The binder covers a mostly helical surface of a SnoaL-like polyketide cyclase from Dyadobacter koreensis. The surface is rich in glutamate and aspartate, with an exposed phenylalanine and an arginine among them. The starting design is a 79-residue helical minibinder that meets it with its second and fourth helices. All structures and binding effects described here are computed predictions, and however plausible they seem, none has been measured.

Target sequence: MTLEENKEFMTFFIEEVINRKNLDAANDLVWEDFIEHLPFPGQGPGRDGLKFALNSMFTGFPDMHWIINEQIAEGSKVVTRFTWTGTHQGEFMGIPPTNKQVEVWGIVIDVVSNNLFSESRIIMDTVGLLQQLGVITGPTEA

Starting binder sequence: MEELREMAKNVDKDDGEAVYDAIIILMAASRDASPEERREIIELVEYLLEVLESPENQPDEEIIRFAKAVLRHLRARLQ

Modelled complex:
Amino acid sequence: MTLEENKEFMTFFIEEVINRKNLDAANDLVWEDFIEHLPFPGQGPGRDGLKFALNSMFTGFPDMHWIINEQIAEGSKVVTRFTWTGTHQGEFMGIPPTNKQVEVWGIVIDVVSNNLFSESRIIMDTVGLLQQLGVITGPTEA
Amino acid sequence: MEELREMAKNVDKDDGEAVYDAIIILMAASRDASPEERREIIELVEYLLEVLESPENQPDEEIIRFAKAVLRHLRARLQ
């Protein structure tokens, strides 16, 4: 696939699997032995691990929605800068629902191999998330 | 295959979300499809994409973009 097609593939994954909550579509789009290099706490290996991690996020934030701010593609890699929003309406990482609305930015480097999502390196503003949930206080927040 | 053809034929062509959902069902059906069945699934997705692109259905560019991504994915798996 071209660089533009790789970006469109990852955009489709984000919209269908994450924003439309269609975890079953991961069975069509993701390698069974998918590698997340920066796993979510409790995330196991492979495609099943990715589906578990996403389901855990949807449990905590049933209205989770990702906005793609920018994408860059090179070779088999797609870098997405994103912002996700949600309302903390379910248990998340052992934290009972706070009903707080959050906005969390992140960057992910995804690999598309043989027209499938094969690897990810994801990071997001976890400190900002926990501060917005009222679980921690930042050193100097205005 | 006959159930998939009937689903695609009977979808409410004026409901772009229903047409898109049918395309997603066809993608899922391709997982265990034979090469001949995948070819037919691709033809059904091509038909439904034409329905989405029809001027009388007031085309939704986002849904069309995603349907095209599905078609690219299915075609790539014929290799």

Each design makes one change to the binder and is compared with the running best, which is initially the starting sequence.

The first design, R77K, replaces an arginine in the binder's fourth helix that has no lasting contact with the target. Swapped into the running best, the change is predicted to impair binding severely, and it is dropped. The variant cannot be placed on the target with confidence. Both side chains are positively charged and the original has no partner to lose, so the contacts do not explain the result.

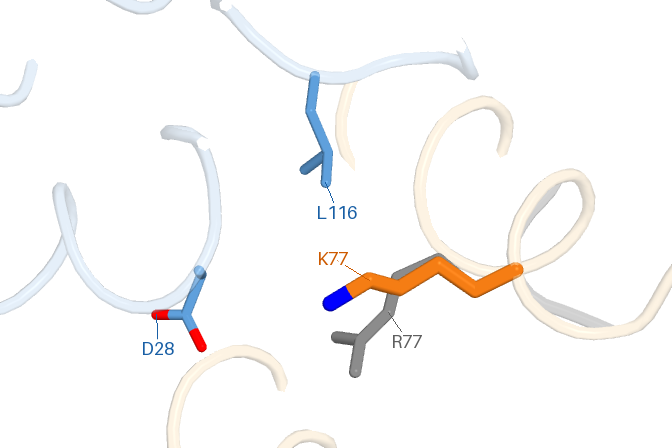
R77K is shown with the variant laid onto the earlier design's pose, with the old side chain in gray, the new one in orange and the target's Asp28 and Leu116 in blue. In every panel, a dashed line is a polar contact in that particular model; the text follows the consensus of the predictions, so the two can differ.

R31N alters the binder's second helix, where Arg31 forms salt bridges with the target's Asp24 and Asp28, donates a hydrogen bond to the backbone of Asp24 and lies against Asn27 and Asp28. What R31N produces in the prediction is much weaker binding, and Arg31 stays. No reliable bound arrangement emerges. Asparagine is short and neutral, and it probably cannot replace a long, charged group that spans two carboxylates.

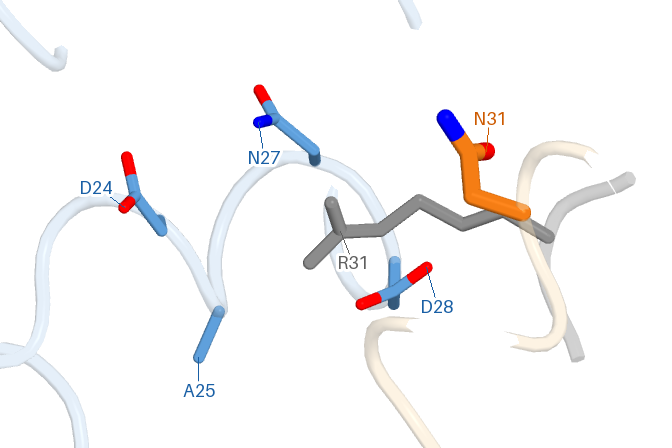
R31N is shown with the target's Asp24, Ala25, Asn27 and Asp28.

M7I exchanges a methionine in the binder's first helix that does not engage the target. If we introduce M7I, predicted binding holds about steady, and the running best is retained. Ile7 also stays clear of the target, which probably explains the tolerance. The binder's Arg31 loses its close fit against the target's Asp28 while keeping the salt bridge, at no evident cost.

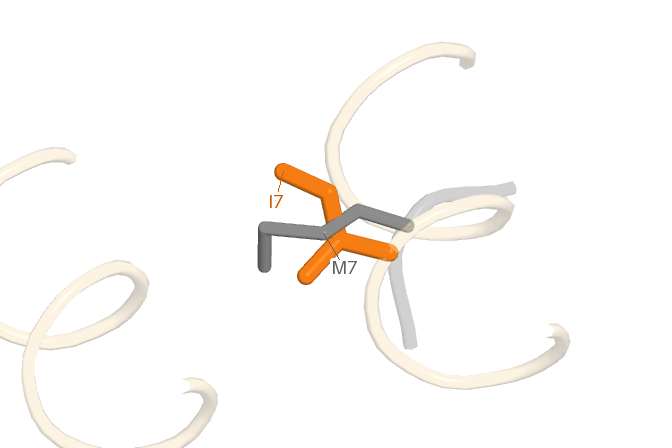
M7I is shown, with no target residue near enough to be drawn.

D32N removes a negative charge from the second helix, at a position that follows the binder's Arg31 but has no persistent target contact. The change leaves the binder about as potent as the running best in the prediction, and it is not adopted. Asn32 finds no partner, and Arg31 again sits less closely against the target's Asp28. Removing an acid evidently brings little at this position, even with an acidic target.

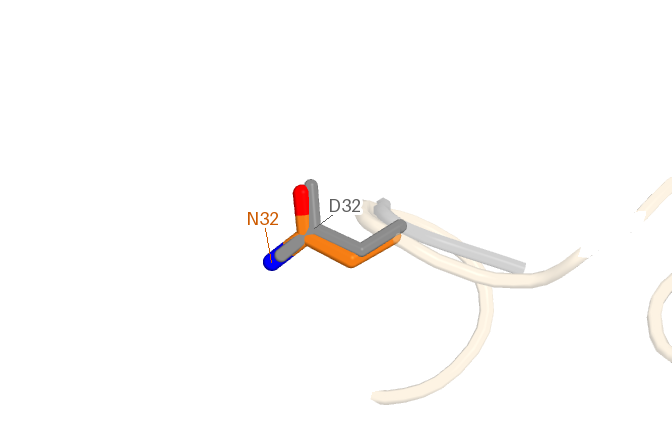
D32N is shown, with no target residue within drawing range.

A28N enlarges an alanine in the binder's second helix that only grazes the target's Asp24 and Asp28. Carrying A28N, the binder is expected to be far weaker than the running best, so the alanine remains. Asn28 brushes the target's Asp24, Ala25 and Asp28 without forming a hydrogen bond. The binder's Tyr20 no longer rests against the target's Glu16, nor Arg31 against Asp28. A plausible reading is that the larger side chain has too little room and disturbs the seating of the helix.

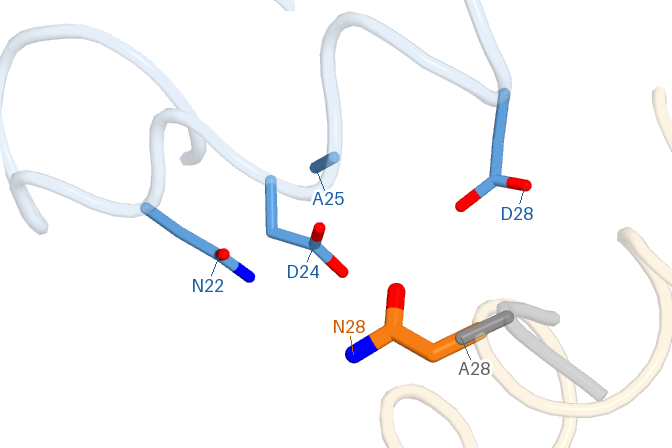
A28N is shown with the target's Asn22, Asp24, Ala25 and Asp28.

R31K substitutes lysine for the binder arginine that bridges the target's Asp24 and Asp28 and bonds to the Asp24 backbone. The binder bearing R31K underperforms the running best by a wide computed margin and is set aside. As with asparagine, its position on the target is uncertain. Positive charge alone therefore seems insufficient. The flat guanidinium group of arginine can donate hydrogen bonds to several acceptors across a broad edge, a geometry that neither replacement offers.

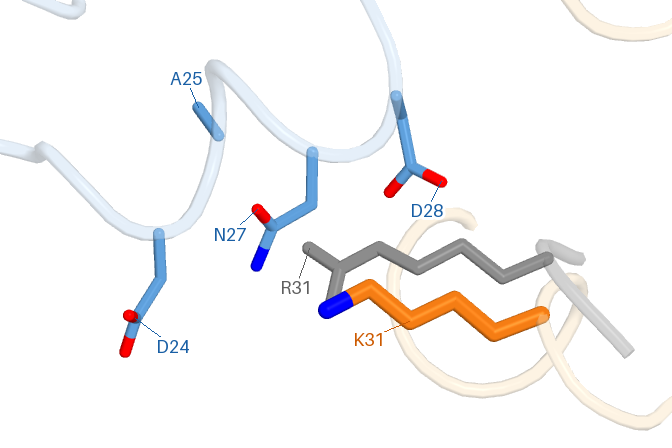
R31K is shown with the target's Asp24, Ala25, Asn27 and Asp28.

F66N replaces a phenylalanine in the binder's fourth helix that lies across the target's Thr11, Phe12 and Glu15. Swapped into the running best, the change boosts predicted binding greatly, and this design becomes the running best. Asn66 gives up the contact with Thr11, still touches Phe12 and forms a hydrogen bond with Glu15. The likely reason is that a polar side chain makes a better neighbor for the Glu15 carboxylate than a nonpolar ring, which can shield the charge from water without offering it a hydrogen bond.

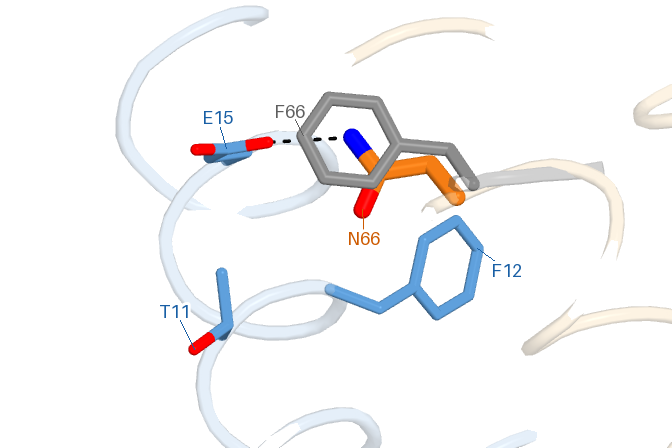
F66N is shown with the target's Thr11, Phe12 and Glu15.

A28V places a branched, nonpolar side chain at the binder's Ala28, which now makes only a glancing contact with the target's Asp28. What A28V produces is much weaker modelled binding, and it is discarded. Val28 makes only marginal contact with the target's Asp24 and Asp28, while the binder's Met27 loses its hold on Asp28. Since a polar and a nonpolar replacement both fare badly, added bulk is the most likely common cause.

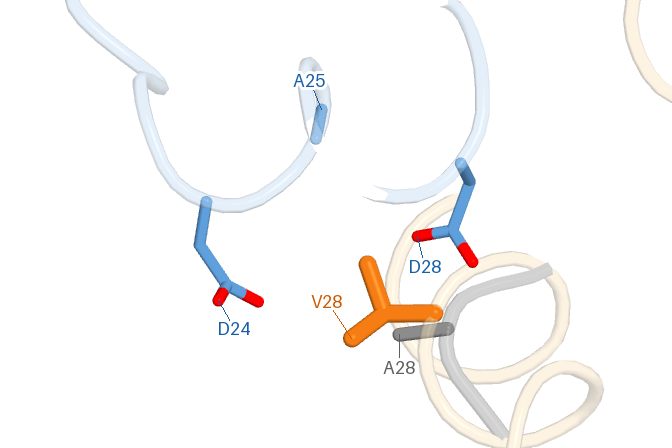
A28V is shown with the target's Asp24, Ala25 and Asp28.

A69V makes the same substitution in the fourth helix, where the binder's Ala69 touches the target's Phe12. If we introduce A69V, the prediction shows tighter binding, and the change joins F66N in the running best. Val69 keeps the contact with Phe12 and also reaches the target's Glu8 and Phe9. Its additional methyl groups appear to fill space beside the two aromatic rings, burying nonpolar surface that alanine is too short to cover.

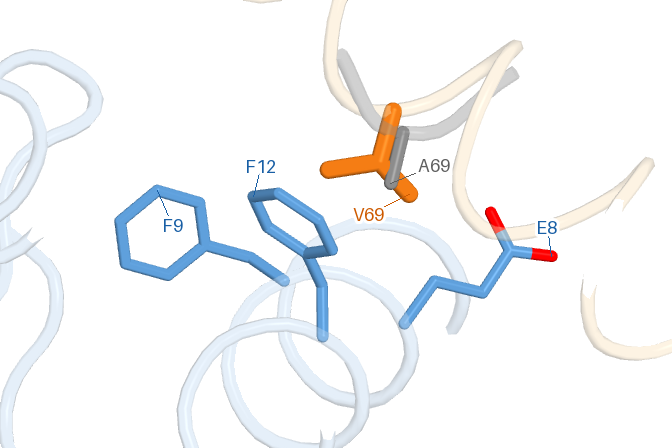
A69V is shown with the target's Glu8, Phe9 and Phe12.

I24D puts a carboxylate in place of the binder's Ile24, which rests against the target's Phe12 and Glu16 from the second helix. The change is predicted to render the binder far less potent than the running best, and Ile24 is kept. The new aspartate forms a salt bridge with the target's Arg20, but it sits close to the like charge of Glu16 and no longer covers Phe12. The target's Glu15 also loses its hydrogen bond with the binder's Asn66 and a salt bridge that the binder's Arg65 makes in the running best. Repulsion and lost nonpolar contact probably outweigh the new ion pair.

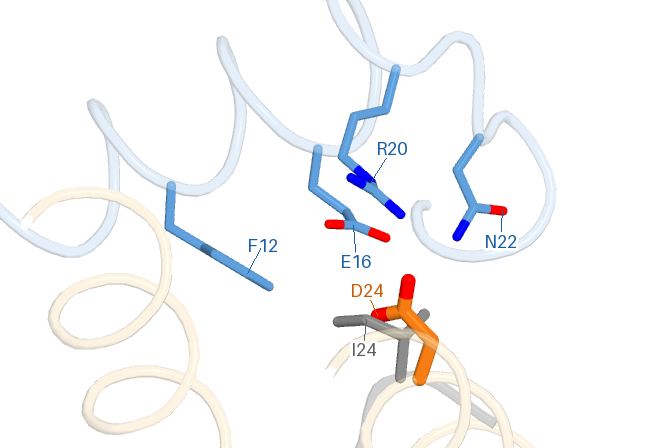
I24D is shown with the target's Phe12, Glu16, Arg20 and Asn22.

N66S shortens the binder's Asn66, which touches the target's Phe12 and hydrogen-bonds to Glu15. Carrying N66S, the binder is predicted to be little different from the running best, which keeps its asparagine. Ser66 still touches Phe12 but makes no bond to Glu15. The binder's Arg65 loses its contacts with the target's Glu8 and Glu15, while Arg31 settles against Asp28 again. The hydrogen bond from position 66 thus appears dispensable, and the earlier gain may owe more to removing the phenyl ring.

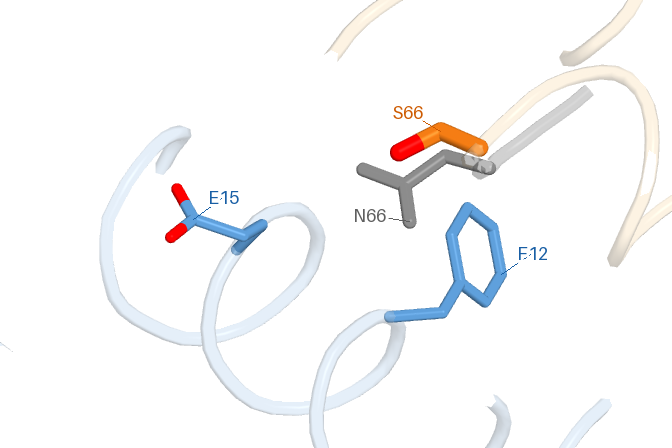
N66S is shown with the target's Phe12 and Glu15.

E6R reverses a charge in the binder's first helix, where Glu6 has no regular contact with the target. The binder bearing E6R performs much like the running best in the computation, and the change is not carried forward. Arg6 does not engage the target either. Extra positive charge this far from the acidic surface seems to offer no advantage.

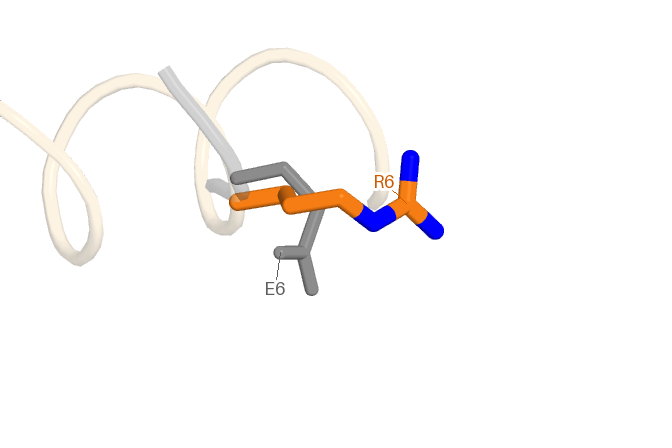
E6R is shown, with no target residue close enough to appear.

N66H introduces an imidazole ring where the binder's Asn66 meets the target's Phe12 and bonds to Glu15. Swapped into the running best, the change scarcely alters predicted binding, and Asn66 stays. His66 lies against the target's Thr11, Phe12 and Glu15, as phenylalanine did, without the hydrogen bond. The binder's Arg72 gains a salt bridge with the target's Glu5, and Arg65 loses the one with Glu15. Because a ring is tolerated here, polarity explains the series better than size, although serine and histidine are tested with Val69 present and phenylalanine is not.

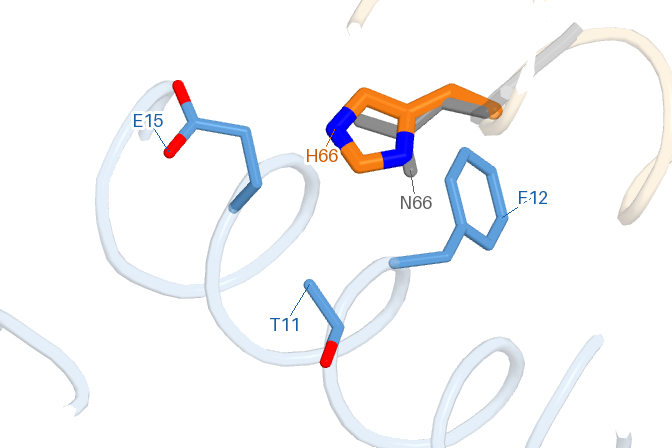
N66H is shown with the target's Thr11, Phe12 and Glu15.

I24L swaps the binder's Ile24, in contact with the target's Phe12 and Glu16, for its isomer. What I24L produces is weaker predicted binding, though the loss is smaller than with aspartate, and the change is rejected. Leu24 touches the same target residues. The binder's Tyr20 loses contact with the target's Arg20, and Arg72 gains a salt bridge with Glu5. These contacts give no clear explanation, but the position may favor the branching of isoleucine as well as its nonpolar character.

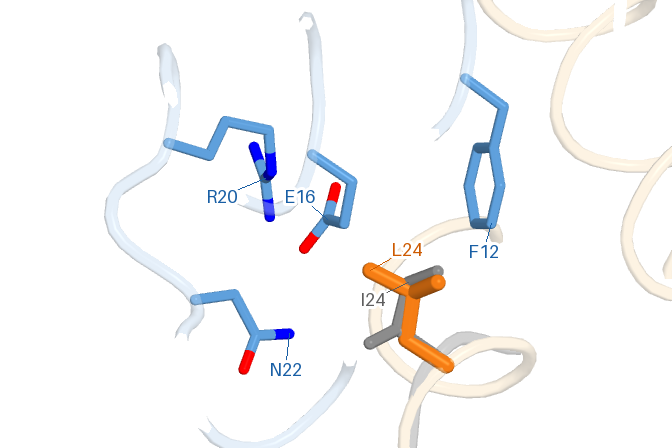
I24L is shown with the target's Phe12, Glu16, Arg20 and Asn22.

E17D shortens the binder's Glu17, a second-helix residue that forms a salt bridge with the target's Arg20. If we introduce E17D, modelled binding remains roughly steady, and the running best stands. Asp17 makes no lasting contact with the target. The lost salt bridge probably matters little because the binder's Asp21 still pairs with the same arginine.

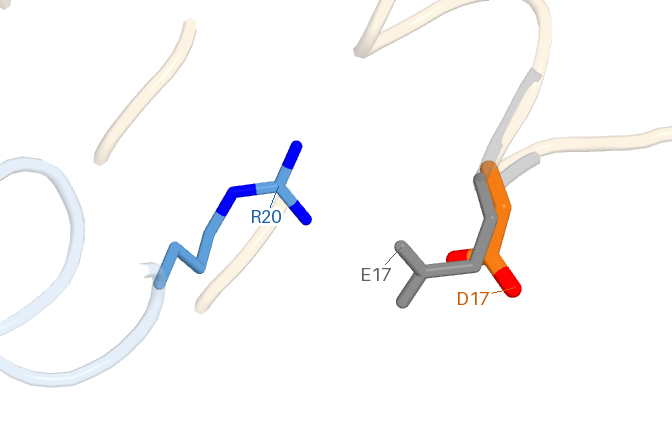
E17D is shown with the target's Arg20.

Y20H places a smaller ring in the second helix, where the binder's Tyr20 hydrogen-bonds to the target's Glu16 and lies along Arg20. The change is expected to render the binder less potent than the running best, and it is not kept. His20 preserves both interactions. Elsewhere, the binder's Asp21 loses its salt bridge with the target's Arg20, Arg31 trades close contact with Asn27 for Asp28, and His73 parts from Leu29. The spread of these differences suggests that the longer tyrosine helps set how the whole binder sits.

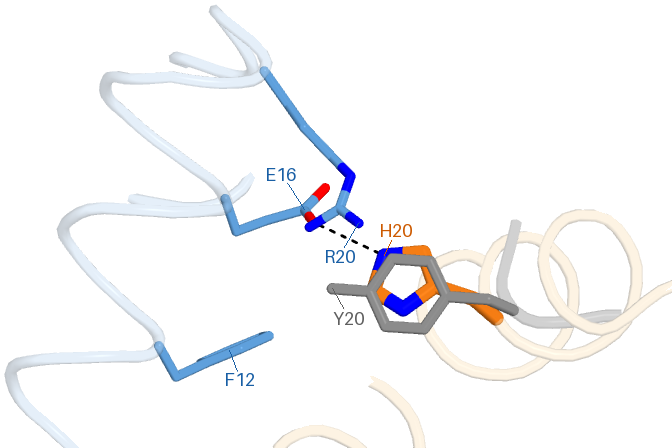
Y20H is shown with the target's Phe12, Glu16 and Arg20.

The best design overall is F66N+A69V. It is predicted to bind far better than the starting design, and its interface is modelled with confidence.

Final binder sequence: MEELREMAKNVDKDDGEAVYDAIIILMAASRDASPEERREIIELVEYLLEVLESPENQPDEEIIRNAKVVLRHLRARLQ

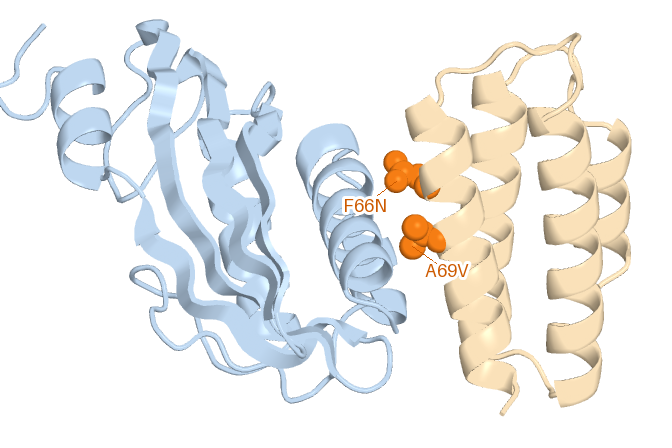
The final complex is shown with the target in pale blue, the binder in pale orange and the side chains changed by F66N+A69V as orange spheres.

For this target, the predictions favor nonpolar cover over its Phe12, surrounded by polar and charged partners for the neighboring residues. The binder's Ile24, Met27, Val69 and Val70 supply that cover. Isoleucine is preferred to leucine at position 24, and valine is preferred to alanine at 69, where it also reaches the target's Phe9. Binder position 66, beside the target's Glu15, favors a polar side chain, with asparagine, serine and histidine about equal.

Around this center, the predictions favor arginine at binder position 31 for the target's Asp24 and Asp28, alanine at 28 next to the same aspartates, and tyrosine at 20 for Glu16 and Arg20. The binder's Asp21, Arg65, Arg72 and His73 add polar contacts whose individual value is untested. Binder positions 6, 7, 17 and 32 tolerate the changes tried, without benefit. The predictions argue against added bulk at position 28, an acid at 24, phenylalanine at 66 and replacing Arg31 even with lysine. They also favor keeping the binder's Arg77, although no target contact accounts for it.